# Reshaping a nanobody against a Lysobacter protein

A methionine in a loop, with its long, flexible, sulfur-bearing side chain, marks this site on the target, the Immunity protein 35 domain-containing protein from Lysobacter. Aromatic rings and polar groups share the surface with it.

Target sequence, possibly one domain of the protein: MAAIDFEAARHLAQTRIASHAHLGQDEFVLVPEHTRETARGWVFFYNSREFVETGNASAMLAGNGPILVERDGTVIDLPTHCDWEEAIRTP

Starting nanobody: EVQLVESGGGLVQPGGSLTLSCAASGFTFSTSAMAWYRQAPGKKRELVAYIYLAGGTLYMKSVKGRFTISRDNAKNSVYLQMNSLRAEDTAVYYCAAKEAGSEEVYWGQGTLVTVSS

The predicted pose of the binder on its target:
Amino acid sequence: MAAIDFEAARHLAQTRIASHAHLGQDEFVLVPEHTRETARGWVFFYNSREFVETGNASAMLAGNGPILVERDGTVIDLPTHCDWEEAIRTP
Amino acid sequence: EVQLVESGGGLVQPGGSLTLSCAASGFTFSTSAMAWYRQAPGKKRELVAYIYLAGGTLYMKSVKGRFTISRDNAKNSVYLQMNSLRAEDTAVYYCAAKEAGSEEVYWGQGTLVTVSS
């Protein structure tokens, strides 16, 4: 499979975080200033729209592991218990 | 008992630097999101910086490039390095924490930062 570009990777990450959202209170958005490109692909960070737009502490997400989109389009939820750099070093 | 204890506030000249620290106890720090908020006189408390468990950060627009949030899970601590301080940064700074799976937000008592010539 040919490598995907950033816009395709971002779209895949957006789709993944939408599937994590809960009815009625949750809309999750990517936080683009923290997206990291690596040899393996792109690491996307996200939070609730309310937190990003208002800063309301009650809307802050705490268990929101980043999303790795590999260059072949594979989407992986990274763990929350370690730094994202460590998480992507493990095959 | 949950505690968040801020330190490092004080009086500083414009252009100066301060490092704020927040020591946490009484909850699982390593699975908690951490943030700094500030409140200036007559203003609403506002988000300054946020750090994800996995190391990503978010900053308010006016402090980006000047402030850096970091965490040390081994020391149960979160930090705010503040550089190029301006009078508009004068505020009480609060540490906030939220555990994964919880809806409760924990708050510290705050530390005052005054930027004045």

Every structure here, and every gain, loss or tie in binding, is a computed estimate rather than a measurement. Residues are numbered sequentially along each chain, not by an antibody scheme. All replacements are in the binder, and each variant is made from the running best and compared with it.

1. Does K98W/A100R give tighter, looser or the same predicted binding? Looser. In the starting design, binder Lys98 in CDR3 hydrogen-bonds to the backbone of target Ser58 and Met60 and rests against Met60, while binder Ala100 meets target Ala62. The variant cannot be placed reliably, so its contacts offer no explanation. The starting design remains the running best.

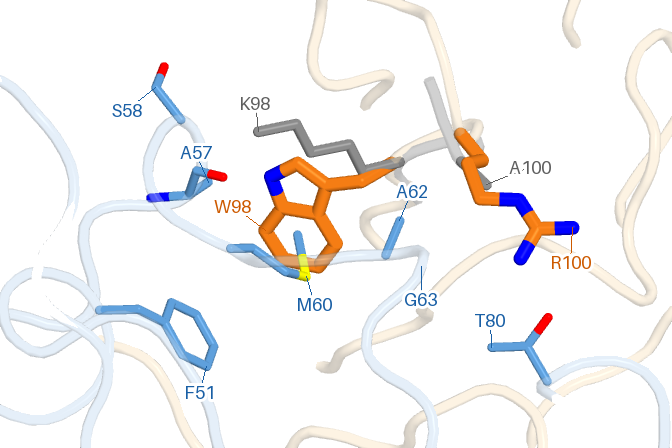
K98W/A100R is overlaid on the earlier pose near target Met60, Ala62 and Thr80, with old side chains gray, new ones orange and target residues blue. Dashes in these pictures mark polar contacts in a single prediction; the text goes by what most predictions agree on, which may be fewer bonds.

2. Is it true that Y52I and the running best are predicted to bind about equally? No, the variant is predicted to bind better. Binder Tyr52 in CDR2 only grazes target Phe45, Tyr46 and Asn64, whereas isoleucine settles against Asn64. The smaller, branched side chain may fit more easily, although binder Thr57 stops packing against target His34. Y52I is carried forward.

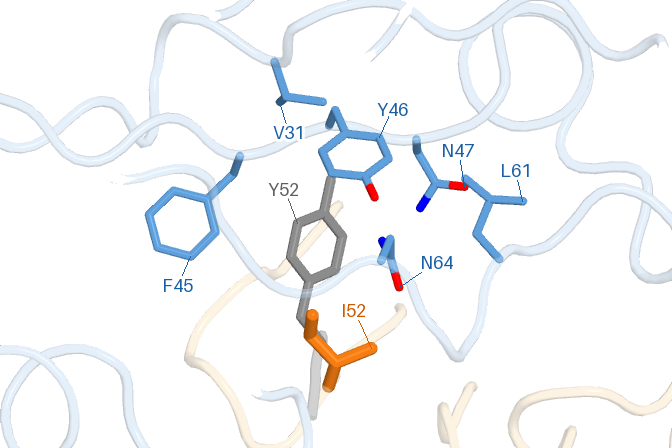
Y52I is shown among target Phe45, Tyr46 and Asn64.

3. Does G56L/L58S/K98W compromise predicted binding? No, it improves it. Binder Gly56 hardly reaches target Phe45, but leucine lies against both that ring and target His34. Binder position 58 trades packing against target Phe51 for serine hydrogen bonds to Glu33 and His34. Binder Trp98 gives up lysine's hydrogen bonds for one to the backbone of target Ala57, and spreads over Phe51, Ala57, Met60 and Ala62. The pose shifts, bringing binder Ile52 and Ala54 onto target Phe45 and binder Tyr50 onto target His34. All three replacements are kept, and none can take sole credit.

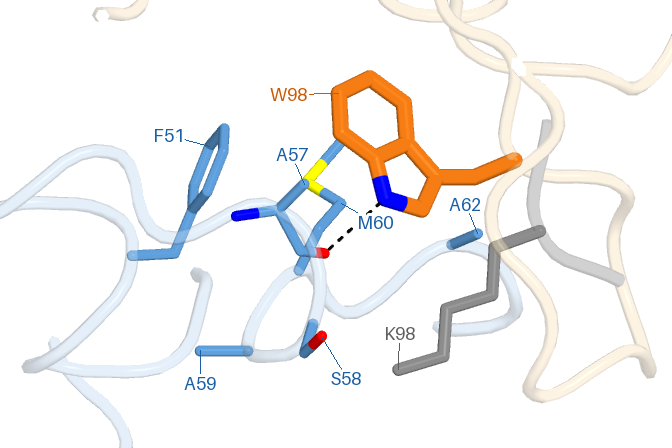
K98W is shown with target Phe51, Ala57, Met60 and Ala62.

4. Does A54F/W98K/G101D improve or worsen modelled binding? Neither; it looks neutral. Binder Phe54 keeps alanine's contact with target Phe45 and adds Pro66, Asp83 and Trp84. Binder Lys98 exchanges tryptophan's broad packing for hydrogen bonds to the backbone of target Ser58 and Met60, and position 101 stays marginal. Gains and losses may cancel, and the running best stands.

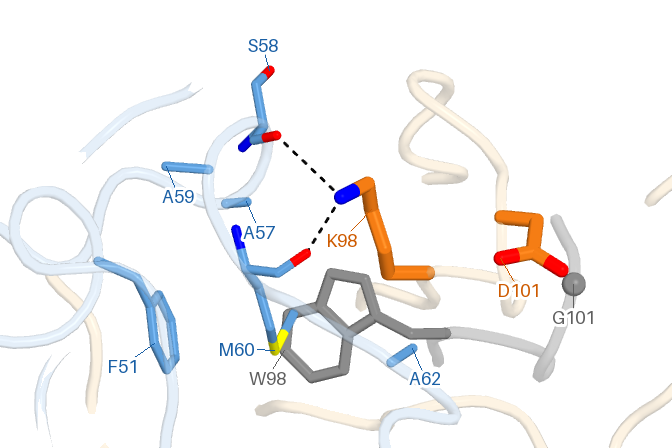
W98K/G101D is shown near target Ser58, Met60 and Ala62.

5. In which direction does L56T push predicted binding? Sharply downward. Threonine still meets target His34 but loses Phe45, as does binder Ala54. This lone replacement suggests that leucine's longer, nonpolar side chain covers the aromatic ring in a way that short, polar threonine cannot. Leu56 stays.

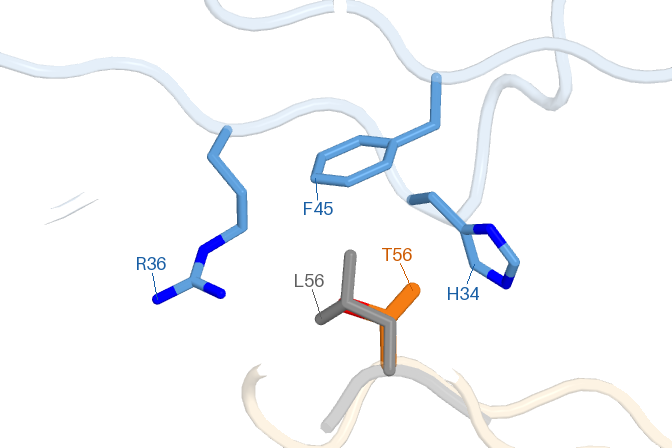
L56T is shown beside target His34, Arg36 and Phe45.

6. Is modelled binding tighter, looser or the same with T57A? About the same. Binder residue 57 hydrogen-bonds to target His34 through its backbone before and after, which probably makes the side chain dispensable. The running best keeps threonine.

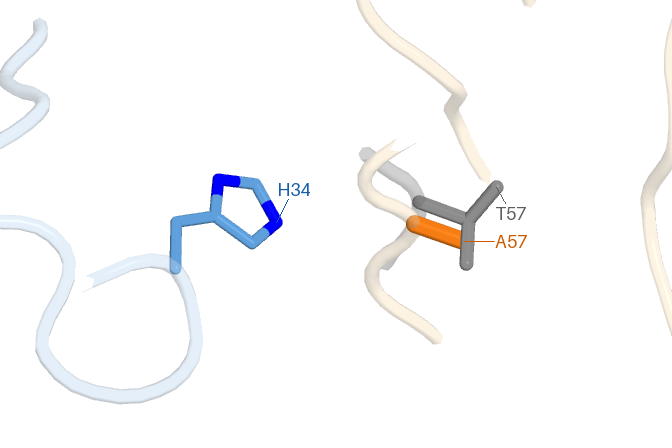
T57A is shown with target His34.

7. True or false: L56E/T57L and the running best are expected to bind about equally? False; the variant is expected to bind far worse. Binder Glu56 still touches target His34 and Phe45, and binder Leu57 keeps the backbone bond. However, binder Ile52 and Ala54 leave target Phe45, and binder Ser58 loses its bond to target His34. A charge against the nonpolar ring is a plausible cost. Neither replacement is kept.

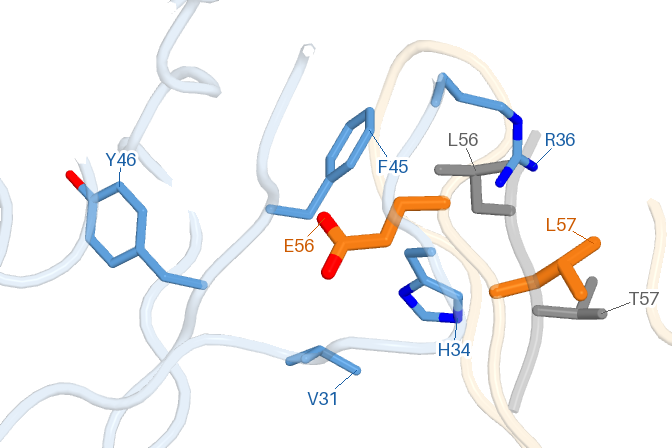
L56E/T57L is shown near target His34, Arg36 and Phe45.

8. Does L53H/L56V/W98P compromise computed binding? Yes, severely. Binder His53 packs against target Thr80 and bonds to its backbone, where leucine only brushes it. Binder Val56 retains leucine's partners with a shorter side chain, while binder Pro98 keeps only target Met60 and Ala62. The bond from binder Ser58 to target His34 also goes. Reduced nonpolar coverage or proline's backbone constraint may be responsible, and the variant is dropped.

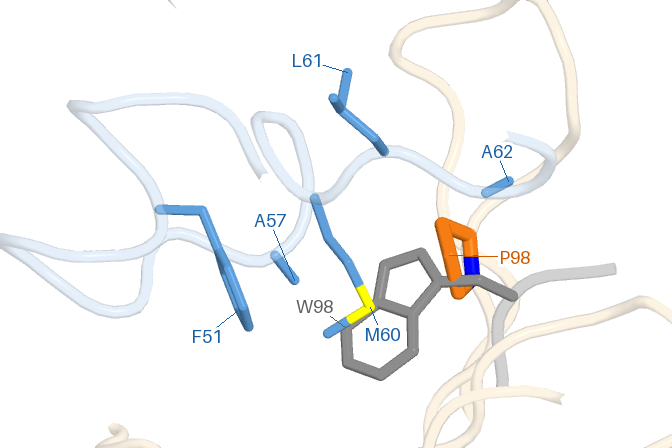
W98P is shown with target Phe51, Ala57, Met60 and Ala62.

9. Can you tell whether Y50G/S58G improves or worsens predicted binding? It worsens it greatly. Binder Tyr50 lies against target His34 and Phe51, and binder Ser58 bonds to target Glu33 and His34. The glycines make only glancing contacts, and the nanobody sits differently, suggesting that one or both side chains help to orient it. Both original residues stay.

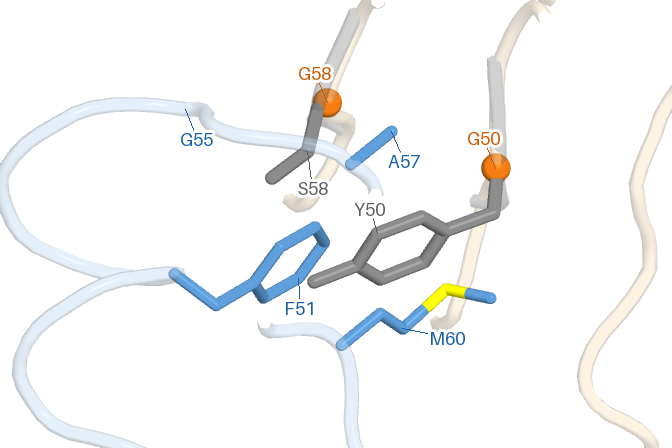
Y50G/S58G is shown near target Phe51, Gly55, Ala57 and Met60, with the old binder overlaid on the new pose.

10. Which way does A54P move modelled binding? Nowhere much; it stays put. Binder Ala54 touches target Phe45, whereas proline finds no lasting partner. Binder Ile52 also leaves that ring, but the backbone of binder Gly55 gains a hydrogen bond to target Arg36, perhaps in compensation. The running best is unchanged.

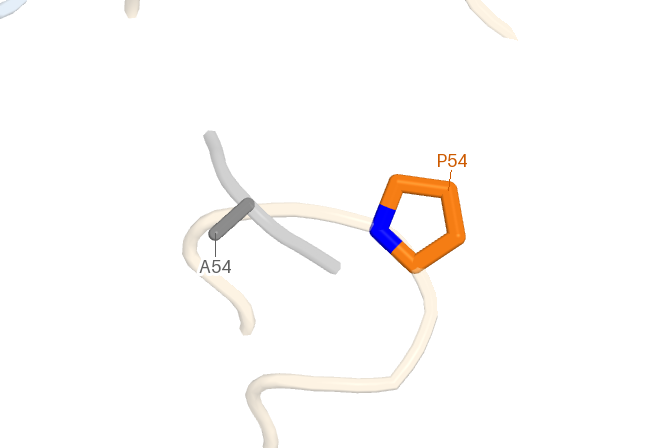
A54P is shown with the old binder overlaid on the new pose and no target residue close enough to draw.

11. What is the verdict on T57N/V105M: tighter, looser or the same predicted binding? Much the same. Binder Asn57 preserves the backbone bond to target His34, and binder Met105 rests on target Ala57 as valine does. Nearby, CDR2 gains contacts with target Arg36, His81 and Cys82, while binder Ala54 loses target Phae45. Extra contacts need not bring a benefit, and neither replacement is adopted.

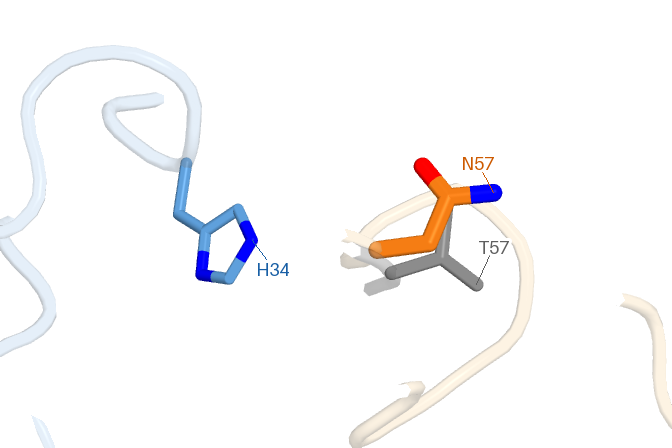
T57N is shown beside target His34.

12. Is it true that L53A/A100R roughly matches the running best in computed binding? No, it is predicted to bind better. Binder Leu53 only skims target Thr80 and Cys82, and alanine has no stable contact. Binder Ala100 hardly meets target Ala62, but the longer arginine reaches target Thr80 and packs there. The trimming, the added reach or both may help. Both replacements are carried forward.

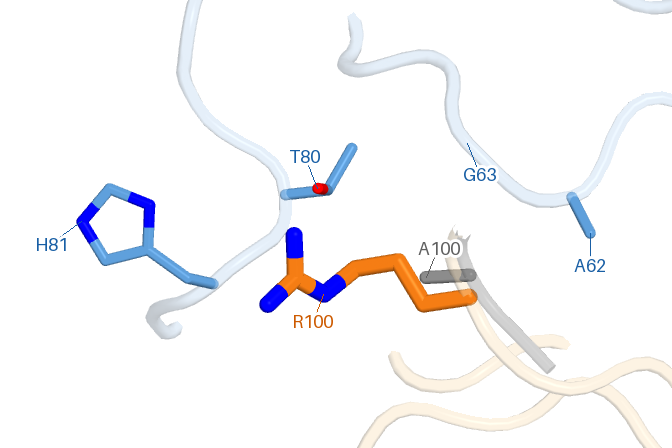
A100R is shown near target Ala62, Gly63, Thr80 and His81.

13. Does Y50H/R100K compromise predicted binding relative to the running best? Yes, it does. Binder His50 keeps tyrosine's contact with target Phe51 but loses His34, while binder Lys100 meets target Thr80 as arginine does. The smaller ring is a plausible cause, though the replacements are not tested separately. Neither is kept.

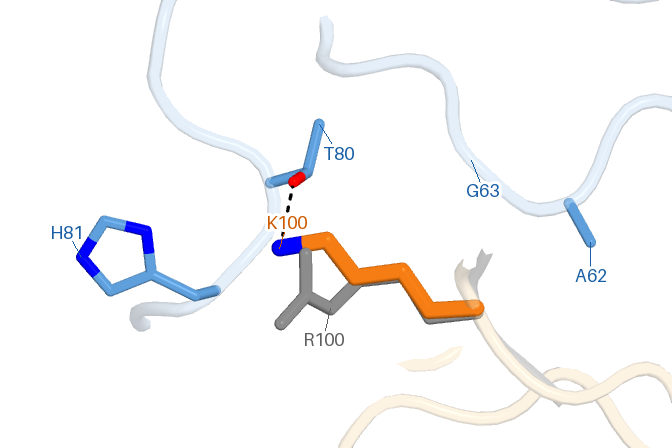
R100K is shown with target Ala62, Gly63, Thr80 and His81.

14. Does W98V/R100S improve or worsen expected binding? Neither; it comes out about level. Binder Val98 holds target Met60 and Ala62 but gives up Phe51 and Ala57, and binder Ser100 falls short of target Thr80. Binder Ala33 and Tyr50 now pack against target Met60, and binder Tyr37 bonds to the backbone of target Ala57, which may make up the difference. The running best stands.

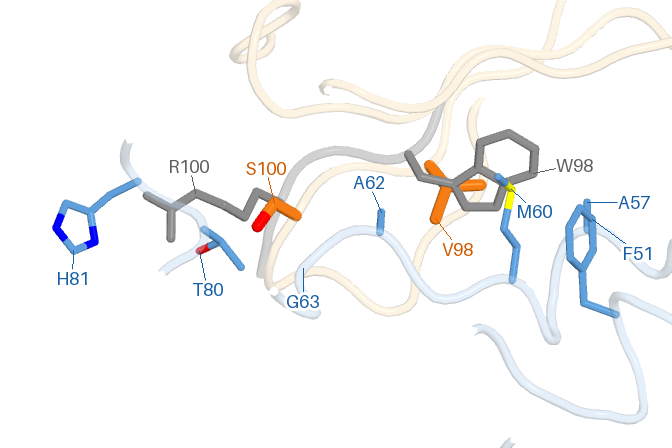
W98V/R100S is shown among target Phe51, Ala57, Met60, Ala62 and Thr80.

15. In which direction does L56D/S58T/G101L push computed binding? Downward. Binder Asp56 keeps target His34 and forms a salt bridge with Arg36, but loses Phe45. Binder Thr58 preserves serine's hydrogen bonds, and position 101 goes from faint contact to nothing steady. The salt bridge seems not to repay the lost nonpolar packing, and the variant is set aside.

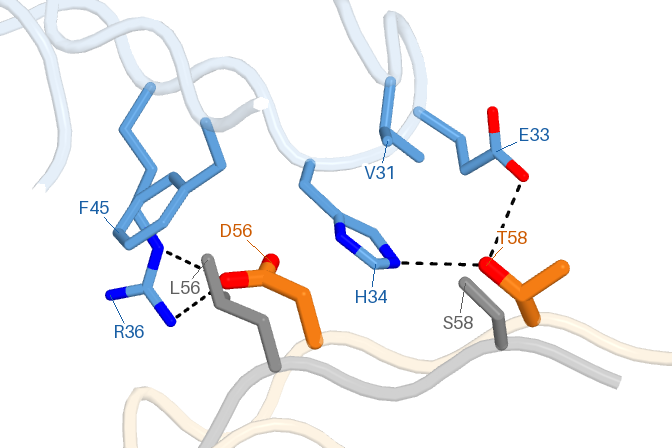
L56D/S58T is shown near target Glu33, His34, Arg36 and Phe45.

16. Does G101V leave predicted binding tighter, looser or the same? About the same. Binder Gly101 only brushes target Ala62 and Gly63, and valine has no consistent partner, so this position probably lies outside the working interface. Glycine stays.

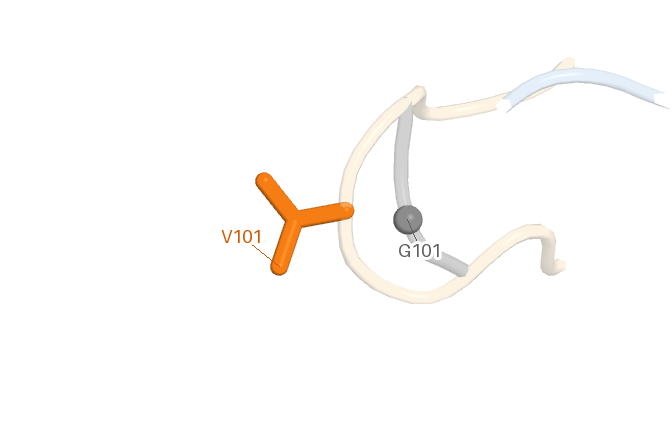
G101V is shown with no target residue near enough to draw.

17. True or false: L56G/W98K and the running best have about equal modelled binding? False; the variant is predicted to bind far worse. Binder Gly56 loses leucine's packing against target His34 and Phe45. Binder Lys98 keeps target Met60 and Ala62 and regains its backbone partners, but loses target Phe51 and Ala57. The pose shifts, taking binder Tyr50 off target His34 and binder Arg100 off target Thr80. Since Lys98 is tolerated in variant 4, the missing leucine is the likelier cause. Neither replacement is kept.

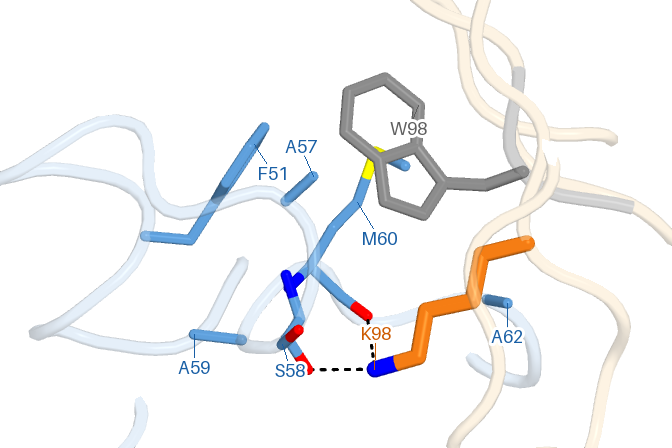
W98K is shown with target Phe51, Ala57, Ser58, Met60 and Ala62.

The overall best is variant 12, which carries Y52I/L53A/G56L/L58S/K98W/A100R. Its interface is modelled with confidence, and it is predicted to bind far better than the starting design.

Final nanobody: EVQLVESGGGLVQPGGSLTLSCAASGFTFSTSAMAWYRQAPGKKRELVAYIIAAGLTSYMKSVKGRFTISRDNAKNSVYLQMNSLRAEDTAVYYCAAWERGSEEVYWGQGTLVTVSS

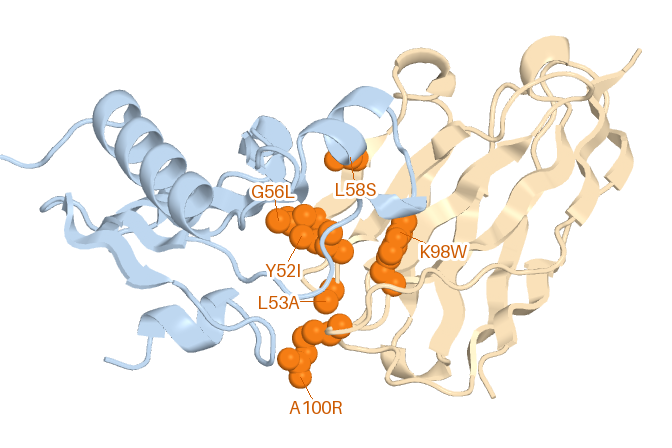
The whole final complex is shown with the target pale blue, the binder pale orange and side chains that differ from the start as orange spheres.

The predictions favor a binder whose CDR2 covers target Phe45 and His34. Leucine at binder position 56 is the clearest preference, and isoleucine does better than tyrosine at 52. They also favor tyrosine at 50, spanning target His34 and Phe51, and a small hydroxyl side chain at 58 for target Glu33 and His34, though both inferences rest on combined replacements.

On the other side of the site, binder framework residues Tyr37, Leu47 and Trp107 contact the patch formed by target Phe51, Gly55 and Ala57, but are never varied. In CDR3, Trp98 covers the surface around target Met60 and Arg100 reaches target Thr80, yet a valine and serine pair does about as well. Binder positions 54, 57, 101 and 105 appear tolerant, and 53 seems to need no bulk. The predictions argue against a shorter or acidic residue at binder position 56, even one that gains a salt bridge, and against stripping the side chains from 50 and 58 together.